Designing a nanobody against a DUF721 domain protein

The target is a DUF721 domain-containing protein from Thermotogaceae: MKKINEIFDMLSFKDPLFKELKLRSFFQYELSSFLGEALARHCKFLQFKEGVLYLECDDPIWLTEANFMKRKIKDKINELFHQQMVKDIVLRRCKL

The starting nanobody, numbered sequentially like the target, is: QVKLEESGGGLVQAGGSLRLSCAASGSTSSLNDMGWFRQAPGKEREFVADIFLEVDETYYADSVKGRFTIYRDNYKNTVYLQMNSLKPEDTAVYYCNAETKNGLEEYWGQGTQVTVSS

This is the structural model for those sequences.
Amino acid sequence: MKKINEIFDMLSFKDPLFKELKLRSFFQYELSSFLGEALARHCKFLQFKEGVLYLECDDPIWLTEANFMKRKIKDKINELFHQQMVKDIVLRRCKL
Amino acid sequence: QVKLEESGGGLVQAGGSLRLSCAASGSTSSLNDMGWFRQAPGKEREFVADIFLEVDETYYADSVKGRFTIYRDNYKNTVYLQMNSLKPEDTAVYYCNAETKNGLEEYWGQGTQVTVSS
Repeated sequence: MKKINEIFDMLSFKDPLFKELKLRSFFQYELSSFLGEALARHCKFLQFKEGVLYLECDDPIWLTEANFMKRKIKDKINELFHQQMVKDIVLRRCKL
Repeated sequence: QVKLEESGGGLVQAGGSLRLSCAASGSTSSLNDMGWFRQAPGKEREFVADIFLEVDETYYADSVKGRFTIYRDNYKNTVYLQMNSLKPEDTAVYYCNAETKNGLEEYWGQGTQVTVSS
């Protein structure tokens, strides 16, 4: 119930930049539910901007797995929001 | 493929400034980010700064925040690292790095030496 209300609140914002900031907060805390347990331990939310979800993964094996899954992950997210909120998922290696 | 060419390294006194440049050529439309790593003698290569090419987002190692600024030239596939308030511990070979949008391919420059004298 709380997550559903948060989604409705995010969708009600008219300012694209403010909506984007709220989505970043949502992904920061909720991304693991879209990745599954194994992938979520190795790939983390990095940024969401201009419809692109950026993830970073700690190992080439998990980059390969995430690349295989990214269409399914994108579809799950967009299904929840009932719109094409995420246009693309970009993956990179952890830097820090 | 992608080729990266660094320039701008040199010798500078502590407190001074340098600007590094990295020009990318080749199949650059596949690139997601460009940035800098550095390696001091006897140490592992460490991340310095990164910029996403399409969304202009930047990321910095804690050790350089507030002193270094990464940015890009919209007319060229060139990324710059402005290094201010340089310290002797910034002495290293600085390598330009670029990664593709899937994160599976990366490219490295040959490196440019930065030496900060006390």

All structures and binding effects here are computed, not measured, and may be mistaken.

What does E99Q/N102S/G103Y do in the binder's CDR3? E99 forms a salt bridge with target K95, the N102 backbone hydrogen-bonds to target N67, and the G103 backbone bonds to target L91 and R93. Predicted binding is much weaker, and the variant has no reliable placement. Tyrosine may crowd the backbone pairing that glycine allows, though the substitutions cannot be judged separately.

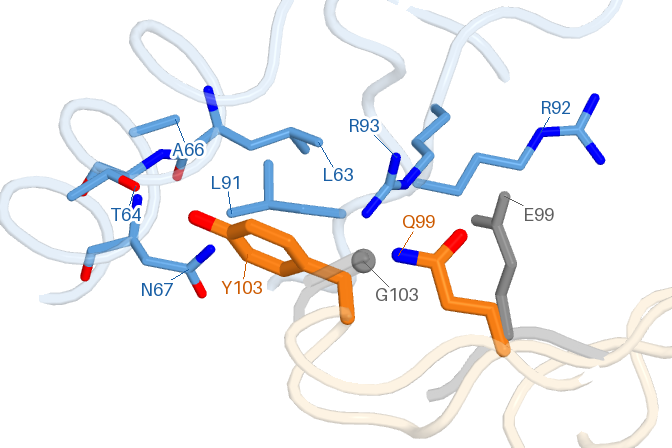
G103Y and E99Q are overlaid on the starting pose near target L91, R92 and R93, with old side chains gray, new ones orange and target residues blue. The close-ups each come from a single predicted structure, whose polar contacts are dashed; some don't hold up in repeat predictions, and the text doesn't count them.

How does K101L/N102G/G103N compare with the starting design? Binder K101 and G103 both pair with the backbone of target L91, while N102 reaches target N67. The calculation strongly disfavors the variant and leaves its position uncertain. These hydrogen bonds use the binder's main chain, so moving the glycine may disturb a loop shape they depend on.

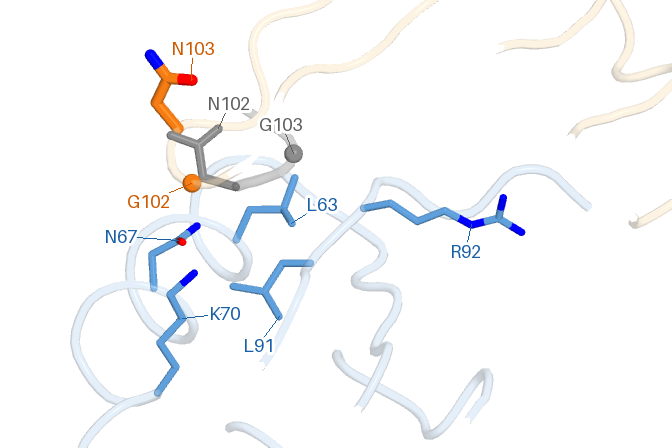
G103N and N102G are overlaid on the starting pose near target N67 and L91.

What follows from Y59D/T100A/L104F? In the binder, Y59 lies against target L46, T100 only grazes target L91, and L104 rests on target L63 while its backbone bonds to target R93. The variant is expected to be a weaker binder. No dependable complex emerges, but a charge beside L46 or a larger ring beside L63 could each spoil a hydrophobic fit.

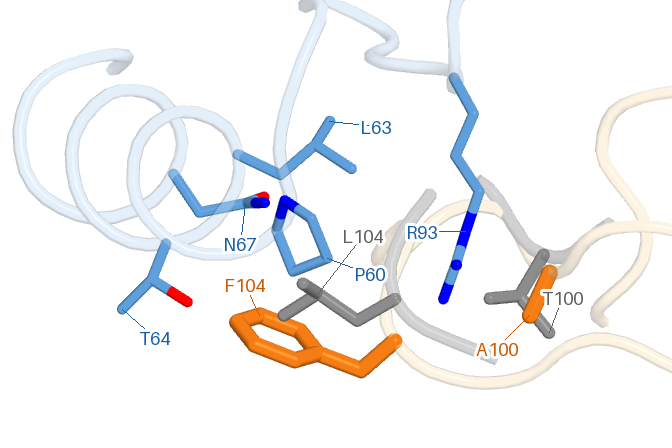
L104F and T100A are overlaid on the starting pose near target P60, L63 and T64.

What about E54I/E57D/Y59F in CDR2? Binder E54 brushes target E50, E57 contacts target Q47 and forms a salt bridge with target K49, and Y59 covers target L46. This variant scores below the starting design, without a trustworthy pose. Aspartate's shorter reach might matter, but the cause could lie with any of the substitutions.

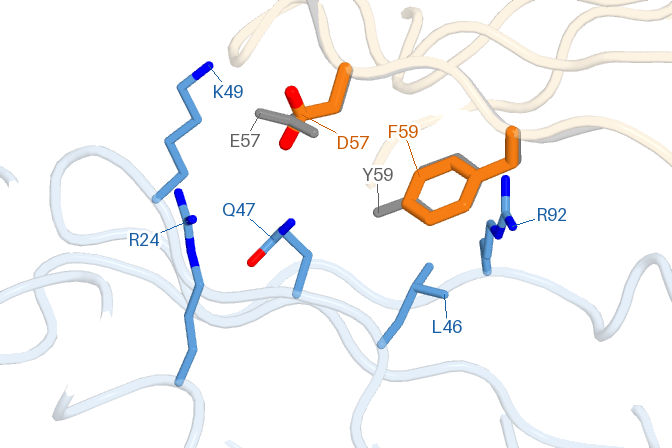
E57D and Y59F are overlaid on the starting pose near target L46, Q47 and K49.

How does L104H fare by itself? The binder's leucine meets L63 on a target helix. The result is a large predicted loss, and the binding geometry becomes unclear. A flat, polar histidine probably makes a poor partner for this hydrophobic spot.

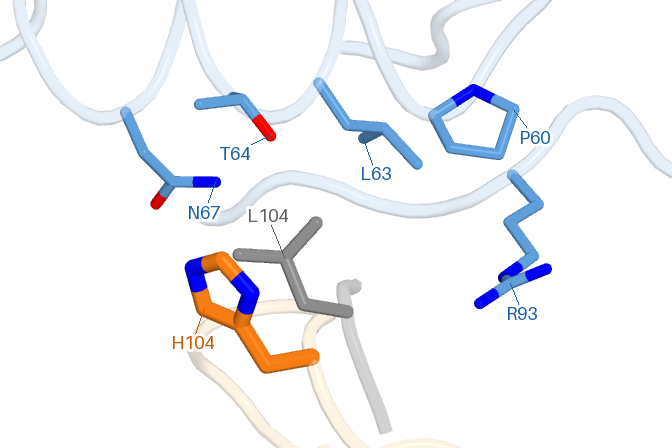
L104H is overlaid on the starting pose near target P60, L63 and T64.

What is the effect of E99Q alone? The binder's glutamate lies along target R93, hydrogen-bonds to its backbone and pairs with the charge of target K95. Predicted binding is weaker. Glutamine still touches R93 but makes neither polar contact, and binder G103 loses its bonds to target L91 and R93. In this loop, a neutral side chain of the same size seems to unsettle the neighboring backbone pairing.

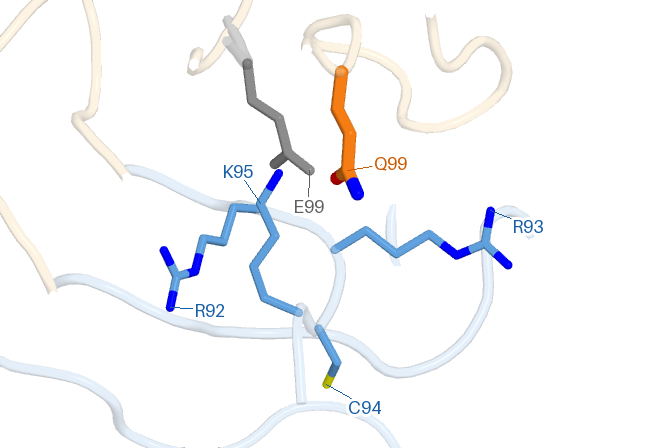
E99Q is shown with target R92, R93 and K95.

Where does F52A/V55P/E106D land? Binder F52 sits against target L46, Y54 and R92, V55 contacts target K49 and Y54 with a backbone bond to K49, and E106 forms a salt bridge with target R93. It scores far below the starting design and cannot be placed with confidence. Alanine removes most of a hydrophobic side chain, proline restricts the backbone and aspartate shortens an acid, so any of them could contribute.

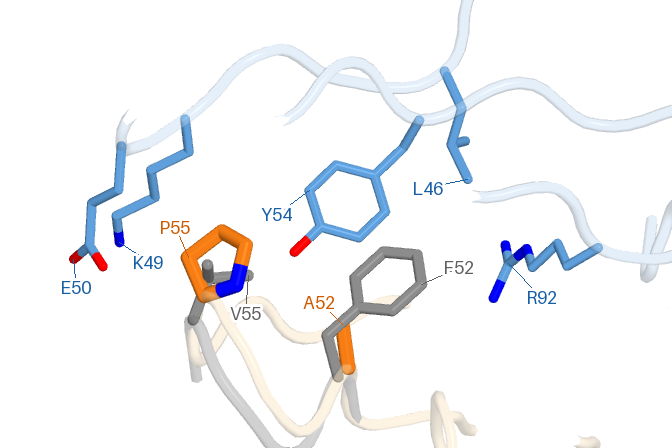
V55P and F52A are overlaid on the starting pose near target L46, K49 and Y54.

What happens with N32R in CDR1? The binder's asparagine rests against V90 on a target strand. The variant is expected to be a much weaker binder, with no settled pose. Arginine is probably too long for the space, and it brings positive charge toward target R92 and R93.

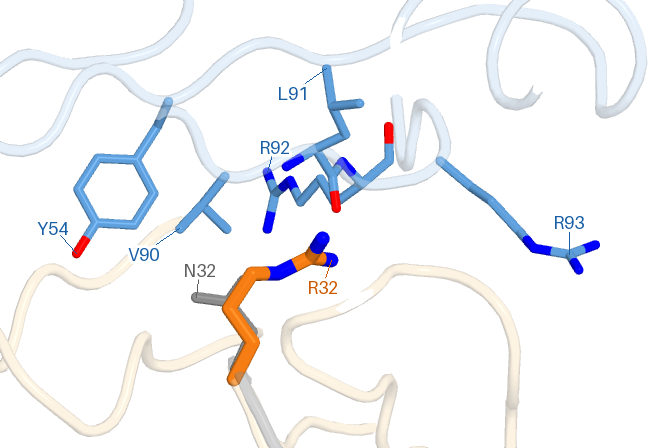
N32R is overlaid on the starting pose near target V90, R92 and R93.

What does D50E change? Binder D50, in CDR2, forms a salt bridge with target R92. Predicted binding is far weaker, and the modelled arrangement is unreliable. Since the charge is preserved, the extra length likely puts the carboxylate in an awkward place.

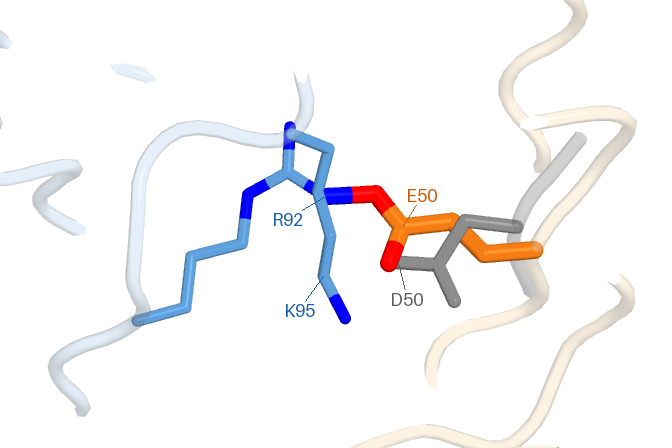
D50E is shown with target R92 and K95.

How does the calculation treat D33Y? This CDR1 aspartate of the binder pairs with K95 near the target's C-terminus. The substitution is heavily disfavored and yields no convincing complex. Tyrosine removes a negative charge and adds bulk beside a basic stretch, and either could explain the result.

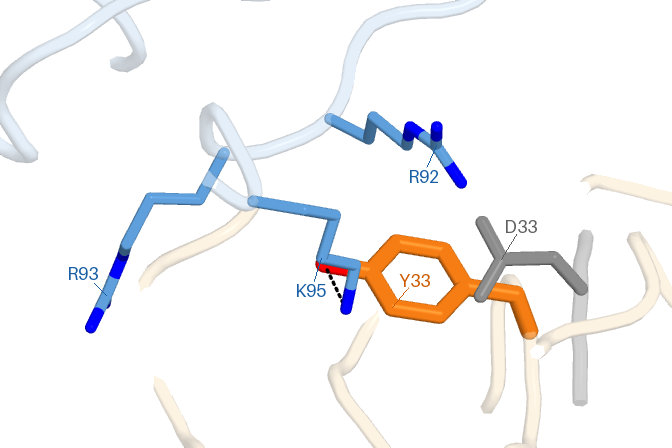
D33Y is shown with target R92, R93 and K95.

What comes of N102H? Binder N102 hydrogen-bonds to target N67 through its backbone. There is a large predicted loss, with the pose left in doubt. Histidine could in principle make the same bond, so the contacts offer no clear explanation, though its ring may alter the CDR3 turn.

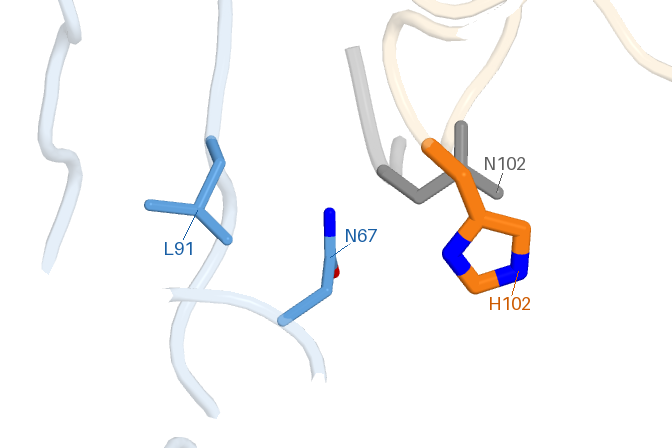
N102H is shown with target N67 and L91.

What does S30N do in CDR1? The binder's serine has no persistent contact with the target. Predicted binding is stronger, and this variant becomes the current lead. Asparagine makes no lasting contact either, but binder E99 now touches target R92 and forms a salt bridge with target R93. The benefit appears indirect, perhaps through loop positioning.

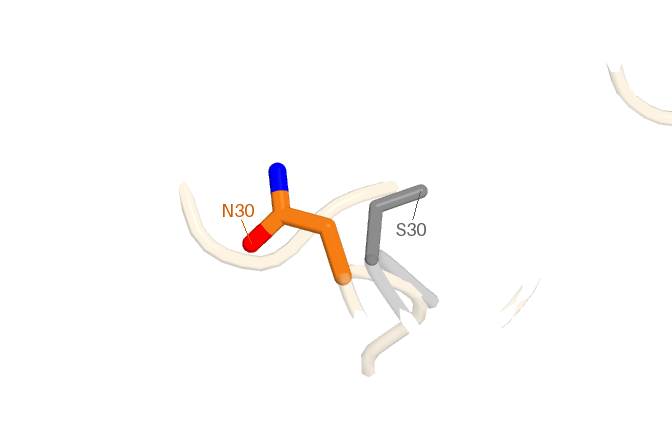
S30N is shown with no target residue close enough to draw.

With N30 carried forward, how does L104V compare? Binder L104 supplies the contact with target L63. The variant scores far below the current lead and has no credible pose. Valine is hydrophobic but shorter and branched next to the backbone, which suggests that this site needs leucine's reach and shape as well as its nonpolar character.

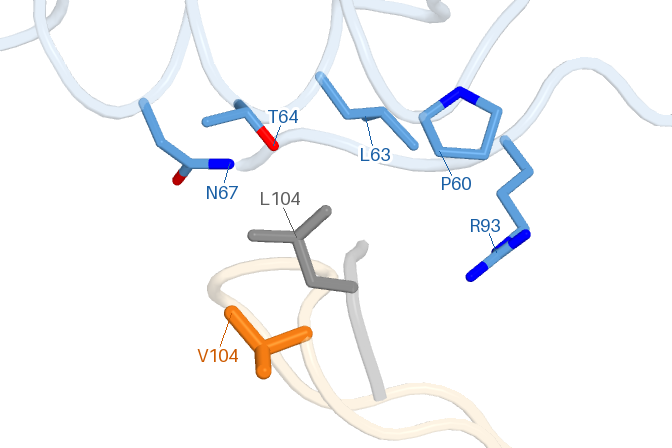
L104V is overlaid on the lead's pose near target P60, L63 and T64.

What is the result of E105P? This CDR3 glutamate of the binder does not steadily touch the target. The calculation disfavors the substitution. Proline also stays clear of the target, but contacts shift around it: binder F37 meets target K95, and N102 engages target N67 and K70. Meanwhile binder E57 lets go of target Q47, and E99 of target R92. A stiffer loop may redistribute the contacts to a net disadvantage.

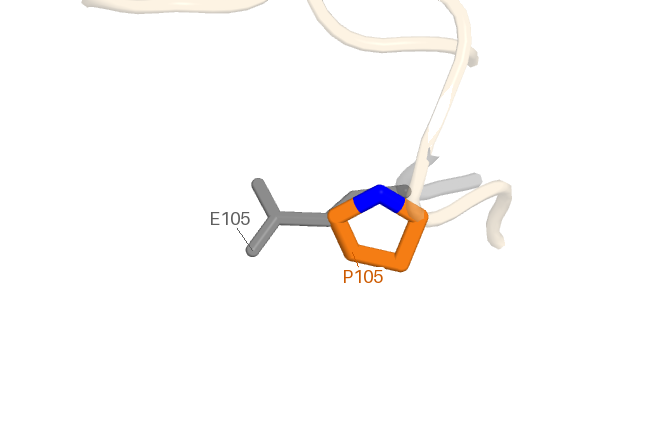
E105P is shown with no target residue close enough to draw.

How does F52L perform in CDR2? The binder's phenylalanine lies against target L46, Y54 and R92. It brings a large predicted gain, and the variant becomes the current lead. Leucine keeps the Y54 and R92 contacts but leaves L46. Elsewhere, binder D33 adds a salt bridge to target R92, the V55 backbone bonds to target K49, and L104 reaches target P60. A smaller hydrophobic side chain may let the whole binder seat more closely.

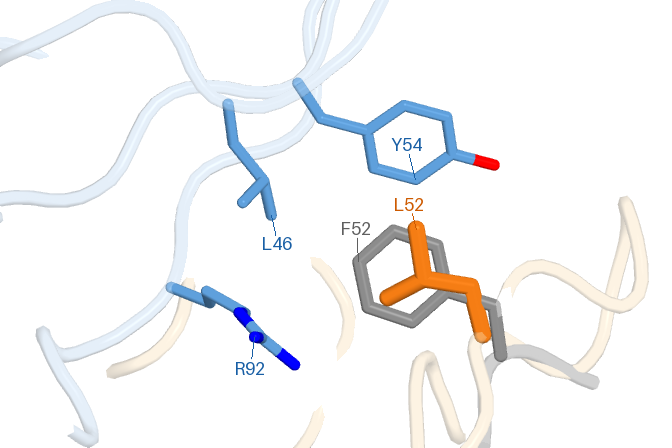
F52L is shown with target L46, Y54 and R92.

With N30 and L52 in place, what does N32G/E99V/T100G do? Binder N32 touches target V90, E99 holds target R93 through a salt bridge and a hydrogen bond, and T100 skims target L91. The variant is expected to be a stronger binder and takes over as the current lead. The backbones of binder G32 and L53 now bond to target Y54, binder L52 meets target L46, and binder E54 meets target V52. V99 and G100 make only faint contact, while binder D33 and L52 give up their contacts with target R92. Smaller residues may let CDR1 and CDR2 settle around target Y54, offsetting the missing glutamate, but no single substitution can take the credit.

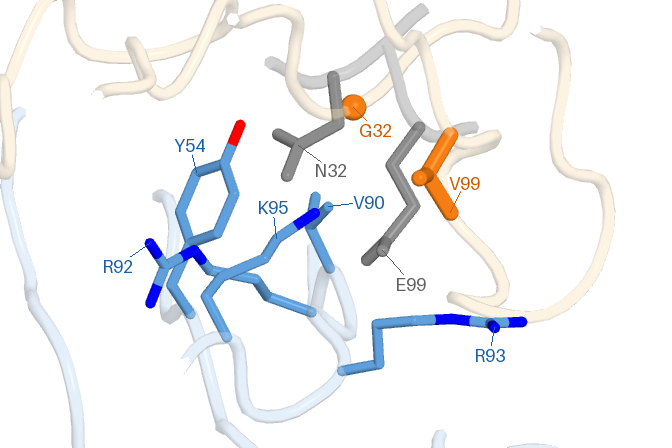
E99V and N32G are shown with target Y54, V90, R93 and K95.

What difference does E57S make? Binder E57 lies against target Q47 and forms a salt bridge with target K49. Predicted binding is about the same, so the current lead keeps its glutamate. Serine hydrogen-bonds to Q47 instead, suggesting that the salt bridge is modest or replaceable.

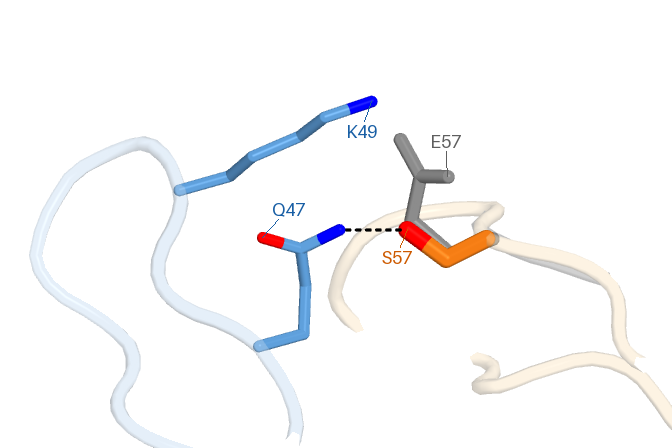
E57S is shown with target Q47 and K49.

How does L52F/V99E/L104D measure up? Binder L52 contacts target L46 and Y54, V99 lightly touches target K95, and L104 covers target P60 and L63. Predicted binding is much weaker, and the pose is uncertain. The variant undoes F52L and puts a charge against a nonpolar patch. Both are plausible causes, although neither is isolated here.

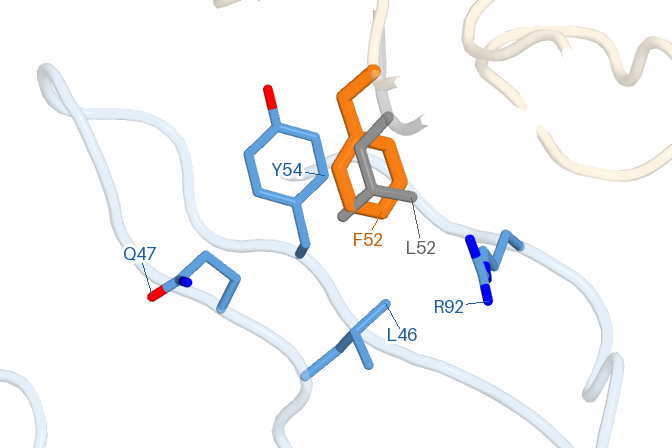
L52F is shown with target L46, Y54 and R92.

What does D50L do? In the current lead, binder D50 forms salt bridges with target R92 and K95. The variant scores far below the lead. Leucine merely rests against R92, binder D33 switches its salt bridge from K95 to R92, and binder F47 loses touch with K95. Together with D50E, this suggests that the site needs both aspartate's charge and its short length.

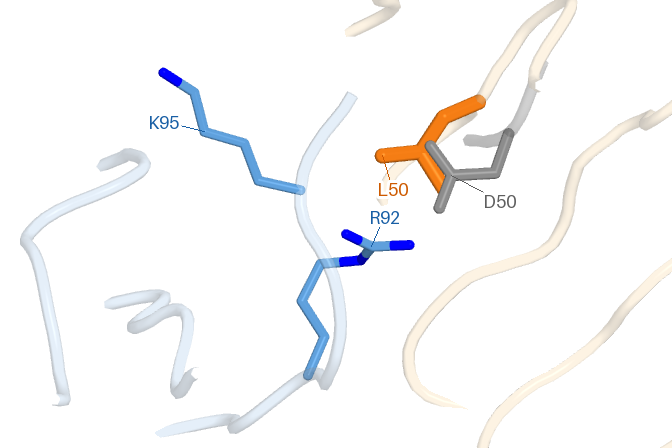
D50L is shown with target R92 and K95.

The best design overall carries S30N/N32G/F52L/E99V/T100G, and its predicted binding is much stronger than the starting design's, with a confidently modelled interface. Its sequence is: QVKLEESGGGLVQAGGSLRLSCAASGSTSNLGDMGWFRQAPGKEREFVADILLEVDETYYADSVKGRFTIYRDNYKNTVYLQMNSLKPEDTAVYYCNAVGKNGLEEYWGQGTQVTVSS

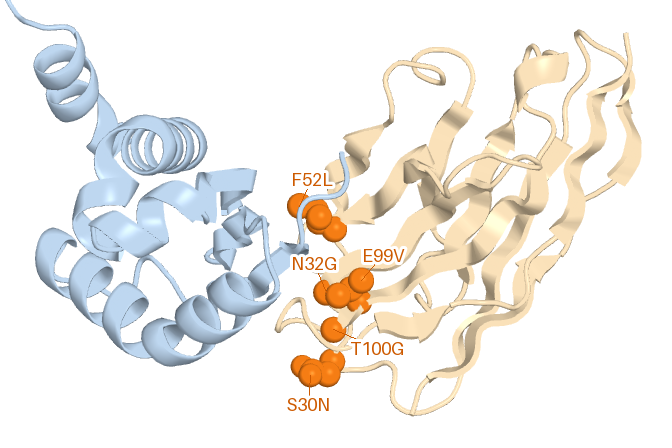
The final complex is shown with the target pale blue, the binder pale orange and the side chains that differ from the start as orange spheres.

Against this target, the predictions favor short acids at binder positions 33 and 50, facing the basic R92 and K95. Binder E106 pairs with target R93, and framework F47 covers target K95 and L96. They also favor leucine at binder 104, against target P60 and L63, and leucine over phenylalanine at binder 52, against target L46 and Y54, with binder V55 and Y59 extending that hydrophobic surface.

The predictions likewise favor keeping binder K101, N102 and G103, whose backbones bond to target L91, N67 and R93. Small residues at binder 32, 99 and 100 are supported only as a set, N30 seems to help indirectly, and position 57 accepts glutamate or serine. The substitutions to avoid, according to the calculations, are a longer or uncharged residue at binder 50, tyrosine at 33, arginine at 32, glutamine at 99, histidine at 102, a shorter or polar residue at 104, and proline at 105.